# Editing a minibinder against 5-formyltetrahydrofolate cyclo-ligase

The target was 5-formyltetrahydrofolate cyclo-ligase, an enzyme of folate metabolism. Its binding site consisted largely of loops bearing aromatic, charged and glycine residues, flanked by helices. The binder, 66 residues long, approached it with an N-terminal loop and two helices. Structures and binding changes alike came from a model's assessment of each predicted interface, not from measurement.

Target sequence: MLKLEIRKQALKDRLAFSESEYESLNQGLLNQFVKWDFKDVKTIHLFLPIVEKKEPNTFLLIKWLAEKHPKIKIIVPKADFETALMTHHEYLGVDDLQKNLFNILEPQKGALHNGEVDLVLIPLLAFDKQGYRVGYGKGFYDRFLQNTNAQKIGLSLSPAIEKIDDVNEHDIRLNVCITPTETIKF

Starting binder: QNFPKGDFDPESWVKDLTEAIKNVTALLDEPGLSDEERAEHESTRIRLQRRLAEPTPLYIEQLKNQ

Predicted complex (target, then binder):
Amino acid sequence: MLKLEIRKQALKDRLAFSESEYESLNQGLLNQFVKWDFKDVKTIHLFLPIVEKKEPNTFLLIKWLAEKHPKIKIIVPKADFETALMTHHEYLGVDDLQKNLFNILEPQKGALHNGEVDLVLIPLLAFDKQGYRVGYGKGFYDRFLQNTNAQKIGLSLSPAIEKIDDVNEHDIRLNVCITPTETIKF
Amino acid sequence: QNFPKGDFDPESWVKDLTEAIKNVTALLDEPGLSDEERAEHESTRIRLQRRLAEPTPLYIEQLKNQ
């Protein structure tokens, strides 16, 4: 299947989850995420979820990290839709978040982070058995990921599809994808 | 380098710009805006409208030529 077809189908399928299914899938993601070895992890990037679009609820992961690994620095993105660039800012809690004109939560006062990042949790609509993903079609993460040595971790509420047929030279491959039932390495 | 790379979808881009224009228009309708706030929101709306009216980003033109 081509990316455009995959994106349309994956978004439709995701929006069809009941609230109960969505909550159960997010708990499954958390149960897999907590198995990660955080021994040498200092900084983690997590996207902020668009809950209305049934994105993985990374607030569960953030809450767990704050409780069990309080020394890990959490950074979150602020997207510039005119340039397709992201800046990364320290997460200071829900009170520092505000929706922008695109209805996406972004940090207001969190300090800009220019240092290294150990893990990047990446939003996606689908991923394949080769480690490639289909996102929302904005290219923000592909642009960001070209310039980082971080472990590239997809979060998916659904299993891998067989293959994305129109992967190109600009697509960045995941290292790992976490689903509610398994953690897949590529 | 302002081109999105990798996973780009022009329909998603148009949808997001349309929603952002709707949201800034709603801000302009709120009572109690200062003259400075109004000018900033009007400037933002003009920039978004210009982006929506431009030819689809160069990436899309490249796809049409393939």

Each mutant was built on, and compared with, the best design so far, called the template. Edits always refer to binder residues.

## Asn23→Gln

Asn23, in the first helix, hydrogen-bonded to the backbone of target Leu101. The mutant ranked lower and could not be placed with confidence. Glutamine carries the same amide on a longer chain, which may have overshot this partner.

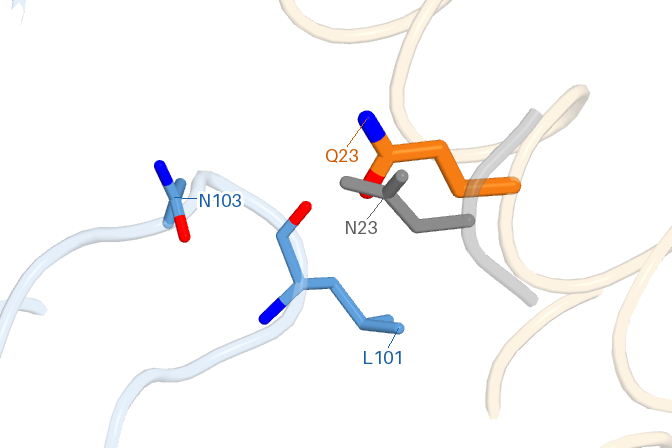
Asn23→Gln beside target Leu101 and Asn103, with the old side chain gray, the new one orange and target residues blue. These views use one predicted model apiece and draw its polar contacts as dashes; the text follows the consensus of the predictions, so the two can differ.

## Glu19→Trp + Arg47→Tyr

Glu19, in the first helix, grazed target Leu101 and Asn103, while Arg47, in the second, formed a salt bridge with target Glu82. The pair was predicted to be damaging. No reliable pose emerged, so either the added bulk or the removed positive charge could have been responsible.

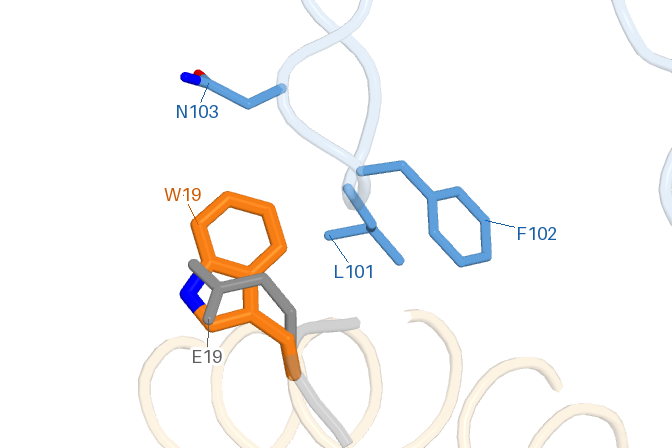
Glu19→Trp with target Leu101, Phe102 and Asn103.

## Leu17→Tyr + Asn23→Leu

In the first helix, Leu17 rested against target Phe102 and Asn23 bonded to the backbone of target Leu101. This mutant was predicted to bind more weakly. Its placement was uncertain, although leucine's side chain cannot supply asparagine's hydrogen bond, and tyrosine may have crowded the interface.

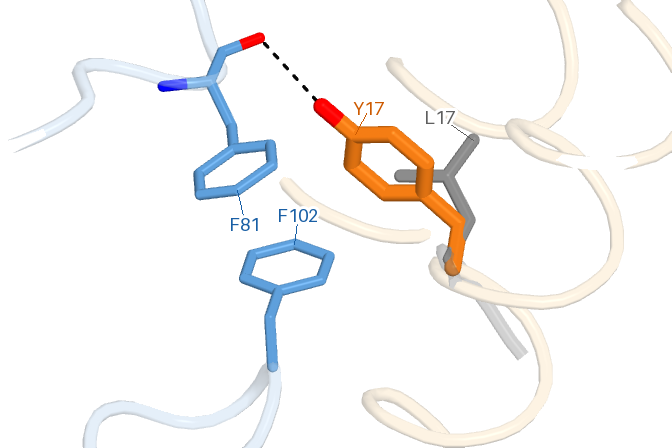
Leu17→Tyr with target Phe81 and Phe102.

## Pro57→Ala

Pro57, in the second helix, had no persistent contact with the target. Its replacement brought a large predicted gain and became the template. Ala57 made no lasting contact either, so direct interactions did not explain the result. Alanine suits helices better than proline and may have steadied the binder's fold.

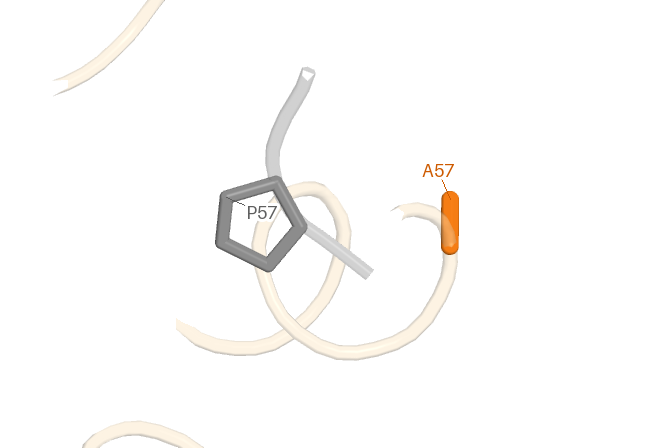
Pro57→Ala, with the old binder laid onto the new pose and no target residue near enough to draw.

## Phe8→Asp + Ala20→Val

Phe8, in the loop, brushed target Gly137, and Ala20, in the first helix, lay against target Leu101 and Phe102. The mutant ranked far lower. Asp8 gained a salt bridge with target Arg143 and Val20 kept alanine's partners, but binder Asn23 lost its bond to target Leu101. Branched valine may have nudged the helix away, though removing the phenyl ring could also have mattered.

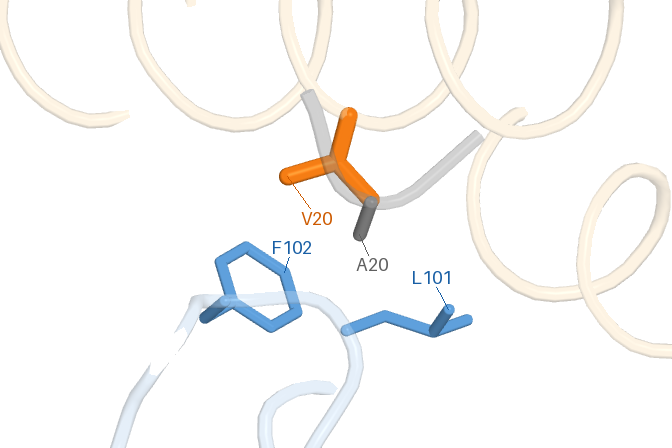
Ala20→Val with target Leu101 and Phe102.

## Lys5→Leu + Asp9→His

Within the loop, Lys5 leaned on target His170, while Asp9 formed a salt bridge with target Arg7 and a backbone hydrogen bond with target Gly137. A large predicted loss followed. His9 retained only the backbone bond, and Leu5 scarcely reached target Arg143 and His170. The missing charge pair and looser packing plausibly outweighed new contacts made by binder Ser12 and Trp13.

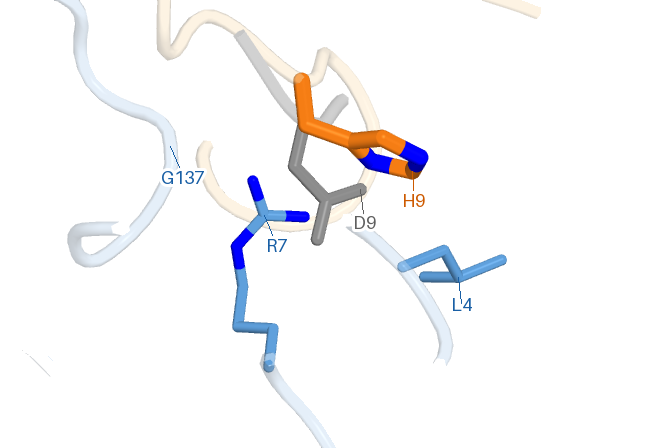
Asp9→His with target Leu4, Arg7 and Gly137.

## Trp13→Tyr

Trp13, in the first helix, nestled among target Phe81, Ala84, Lys138 and Phe140. Tyrosine was predicted to be highly damaging. It held no stable contact, and binder Asp7 and Arg51 lost hydrogen bonds to target Gly139 and Phe81, respectively. The smaller ring apparently could not fill the space occupied by the indole.

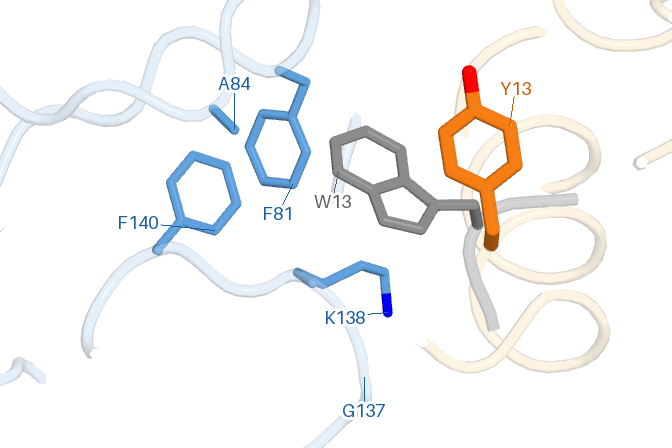
Trp13→Tyr with target Phe81, Ala84, Gly137, Lys138 and Phe140.

## Asp7→Gly

Asp7, in the loop, paired with target Arg7 and hydrogen-bonded along the target backbone from Gly135 to Gly139. The glycine mutant ranked lower. Only bonds from its backbone to target Arg7 and Gly137 remained, suggesting that the carboxylate had anchored the loop; glycine's flexibility may have added to the cost.

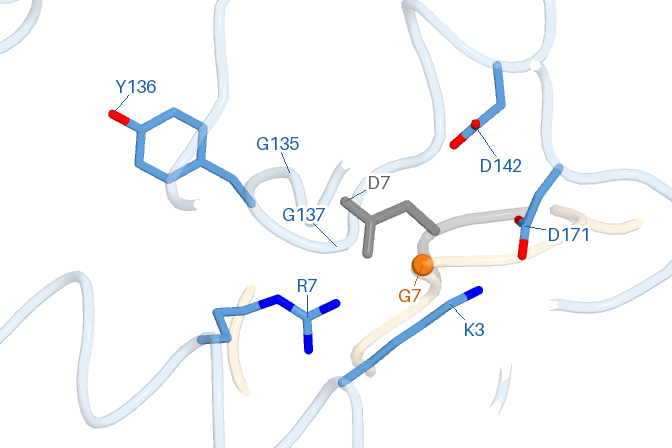
Asp7→Gly with target Lys3, Arg7, Gly135, Tyr136, Gly137, Asp142 and Asp171.

## Trp13→Arg

This edit again replaced the indole lying among target Phe81, Ala84, Lys138 and Phe140. Binding was predicted to be much weaker, and the model found no dependable pose. As with tyrosine, tryptophan's broad nonpolar surface was probably missed, and a positive charge would be poorly suited beside target Lys138.

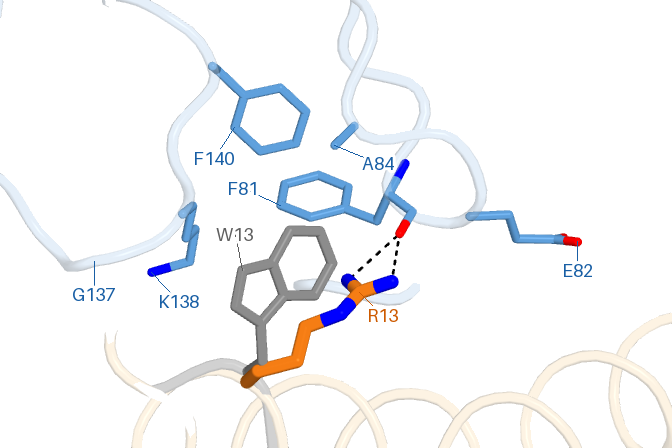
Trp13→Arg with target Phe81, Glu82, Ala84, Gly137, Lys138 and Phe140.

## Asn2→Asp + Leu48→Tyr

Asn2, in the loop, had no regular partner on the target, and Leu48, in the second helix, only skimmed target Leu101 and Phe102. The pair was predicted to be advantageous and was carried forward as the template. Asp2 formed a salt bridge with target Arg143, while Tyr48 packed against target Glu82 and Phe102. Both the complementary charge and the ring's longer reach may have helped, but neither was tested alone.

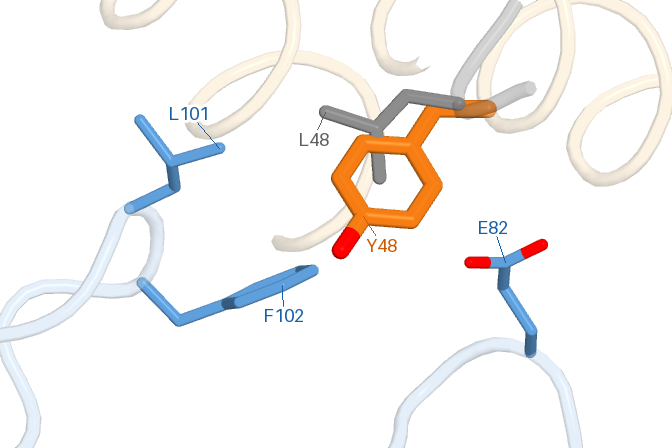
Leu48→Tyr with target Glu82, Leu101 and Phe102.

## Asp16→Ala + Gln62→Arg

Asp16, in the first helix, lay against target Phe102 and formed a salt bridge with target Lys138; Gln62, in the second, made no sustained contact. The result was a large predicted loss. The binder shifted, leaving Ala16 against target Leu101 and breaking bonds from binder Asp2, Lys5 and Asp7, while Arg62 stayed unengaged. Removing the charge pair may have let the helix slide.

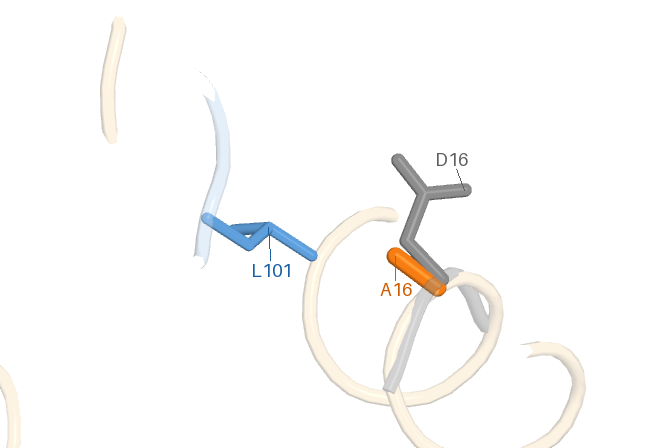
Asp16→Ala with target Leu101, the old binder laid onto the new pose.

## Asp16→Ala + Leu17→Phe

Both first-helix residues touched target Phe102, and Asp16 also paired with target Lys138. This mutant ranked lower. Ala16 and Phe17 each packed against target Phe81 and Phe102, but the salt bridges from binder positions 2 and 16 were gone. The added nonpolar contact seemingly did not compensate.

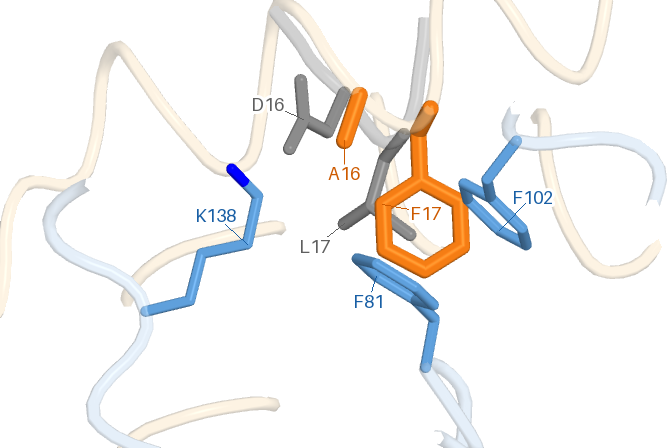
Asp16→Ala + Leu17→Phe with target Phe81, Phe102 and Lys138.

## Leu17→Phe + Gln62→Arg

Leu17 contacted target Phe102, whereas Gln62 had no consistent partner. The combination was predicted to bind more weakly. Phe17 again reached target Phe81 and Phe102, and Arg62 remained unengaged. As in the preceding mutant, binder Asp2 lost target Arg143 and binder Pro4 lost packing, hinting that the larger ring disturbed the loop, although Phe17 was never examined alone.

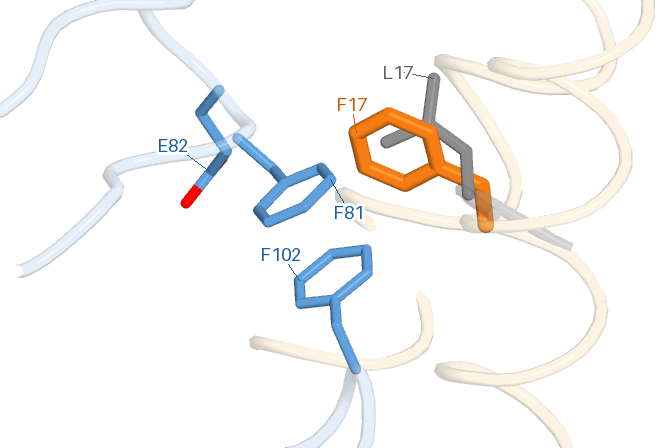
Leu17→Phe with target Phe81, Glu82 and Phe102.

## Ile46→Ala

Ile46, in the second helix, made no lasting contact with the target. Shortening it nevertheless ranked far lower. Ala46 also found no partner, and the salt bridge from binder Asp2 to target Arg143 disappeared. The contacts explained little; isoleucine may have supported the binder's own structure.

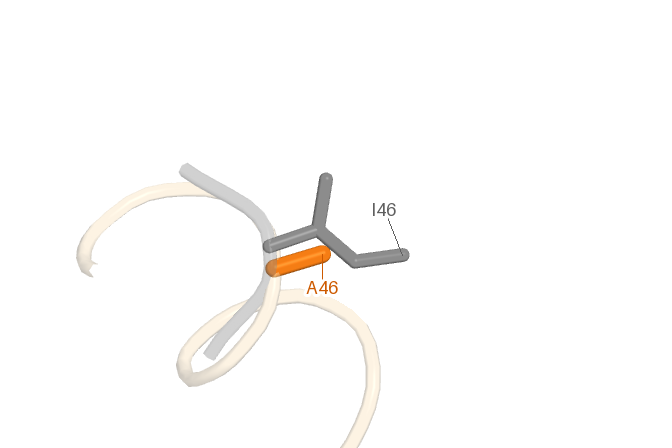
Ile46→Ala, with no target residue near enough to draw.

## Lys5→Trp

Lys5 lay against target His170, its backbone hydrogen-bonded to target Asn168. Tryptophan was predicted to be strongly damaging. It settled instead against target Gly139, Asp142 and Arg143, while binder Pro4 lost packing and binder Asp2 lost its salt bridge. The indole seemed to rearrange the loop at its neighbors' expense, despite new backbone bonds from binder Gly6.

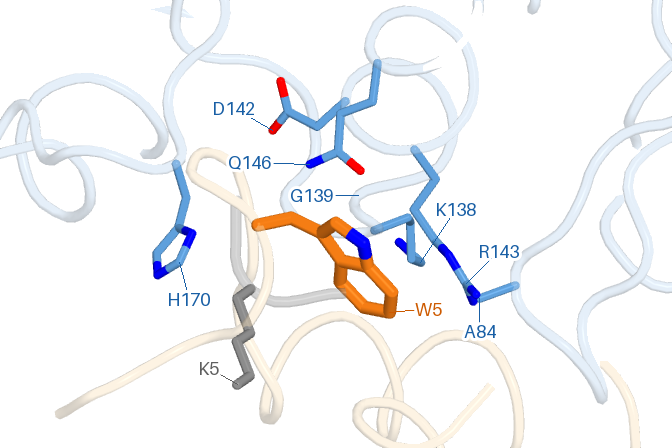
Lys5→Trp with target Ala84, Lys138, Gly139, Asp142, Arg143, Gln146 and His170.

## Asp16→Asn + Arg47→His

Asp16 and Arg47, one on each helix, formed salt bridges with target Lys138 and Glu82, respectively. Much weaker binding was predicted, with no trustworthy placement. Asparagine is neutral and histidine usually so, making the loss of both charge pairs a likely cause, though their shares could not be separated.

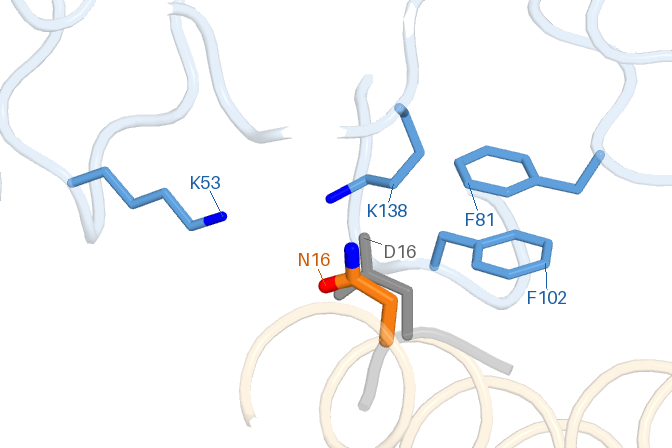
Asp16→Asn with target Lys53, Phe81, Phe102 and Lys138, the mutant laid onto the template's pose.

## Phe8→Arg + Ala20→Met

Phe8 lightly touched target Gly137, and Ala20 sat against target Leu101 and Phe102. The mutant ranked far below the template and its pose was unresolved. Methionine, like valine, may have been too large, but both mutants also removed Phe8, so the cause remained ambiguous.

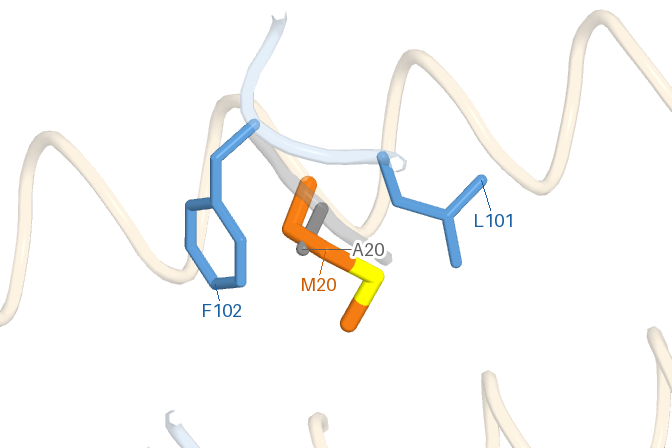
Ala20→Met with target Leu101 and Phe102.

## Pro4→Ala + Arg51→Asn

Pro4, in the loop, packed against target Ala84, Gly139 and Arg143. Arg51, in the second helix, hydrogen-bonded to the backbone of target Phe81 and Glu82. Together the edits gave a large predicted loss. Ala4 held no stable contact, Asn51 hardly reached target Glu82, and binder Lys5 and Asp7 lost backbone bonds. Proline's rigidity and arginine's length may both have been missed.

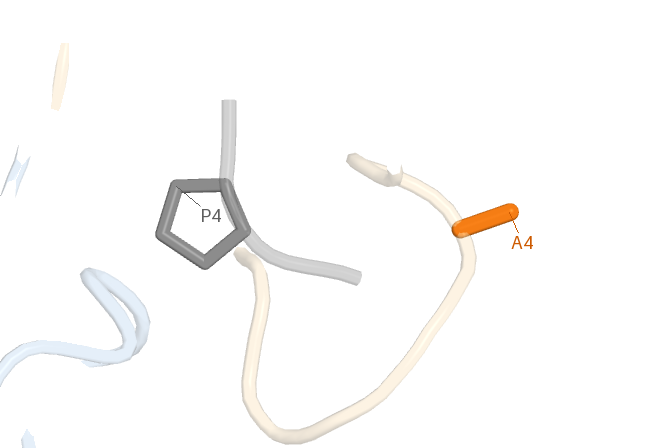
Pro4→Ala, with the old binder laid onto the new pose and no target residue near enough to draw.

## The resulting design

The best design carried Asn2→Asp + Leu48→Tyr + Pro57→Ala. It ranked far higher than the starting binder, and its interface was predicted with confidence.

Final binder: QDFPKGDFDPESWVKDLTEAIKNVTALLDEPGLSDEERAEHESTRIRYQRRLAEPTALYIEQLKNQ

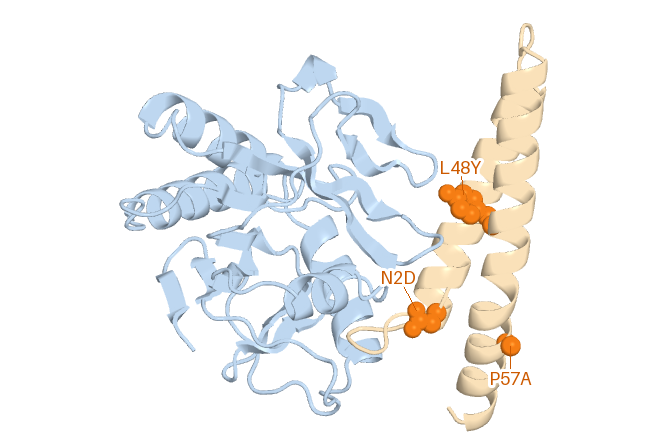
The final complex, with the target pale blue, the binder pale orange and side chains that differ from the start as orange spheres.

## What the target wants from a binder

The predictions favored acidic side chains facing the target's basic residues: binder Asp7 and Asp9 at target Arg7, Asp16 at target Lys138, and Asp2 at target Arg143. Binder Arg47 and Arg51 complemented them around target Glu82. Of these, only Asp7 was tested alone.

The clearest packing preference was for binder Trp13 among target Phe81, Ala84, Lys138 and Phe140. Around target Leu101 and Phe102, the preferred design had compact, nonpolar Leu17 and Ala20, the short amide of Asn23 and the ring of Tyr48. Its loop retained Pro4 for packing and Lys5 beside target His170. Away from the interface, the model favored alanine over proline at binder position 57 and isoleucine over alanine at 46.

The predictions argued against replacing Trp13 or removing salt bridges and, less conclusively, against enlarging binder positions 5, 17 and 20, where new contacts tended to come at the cost of existing ones.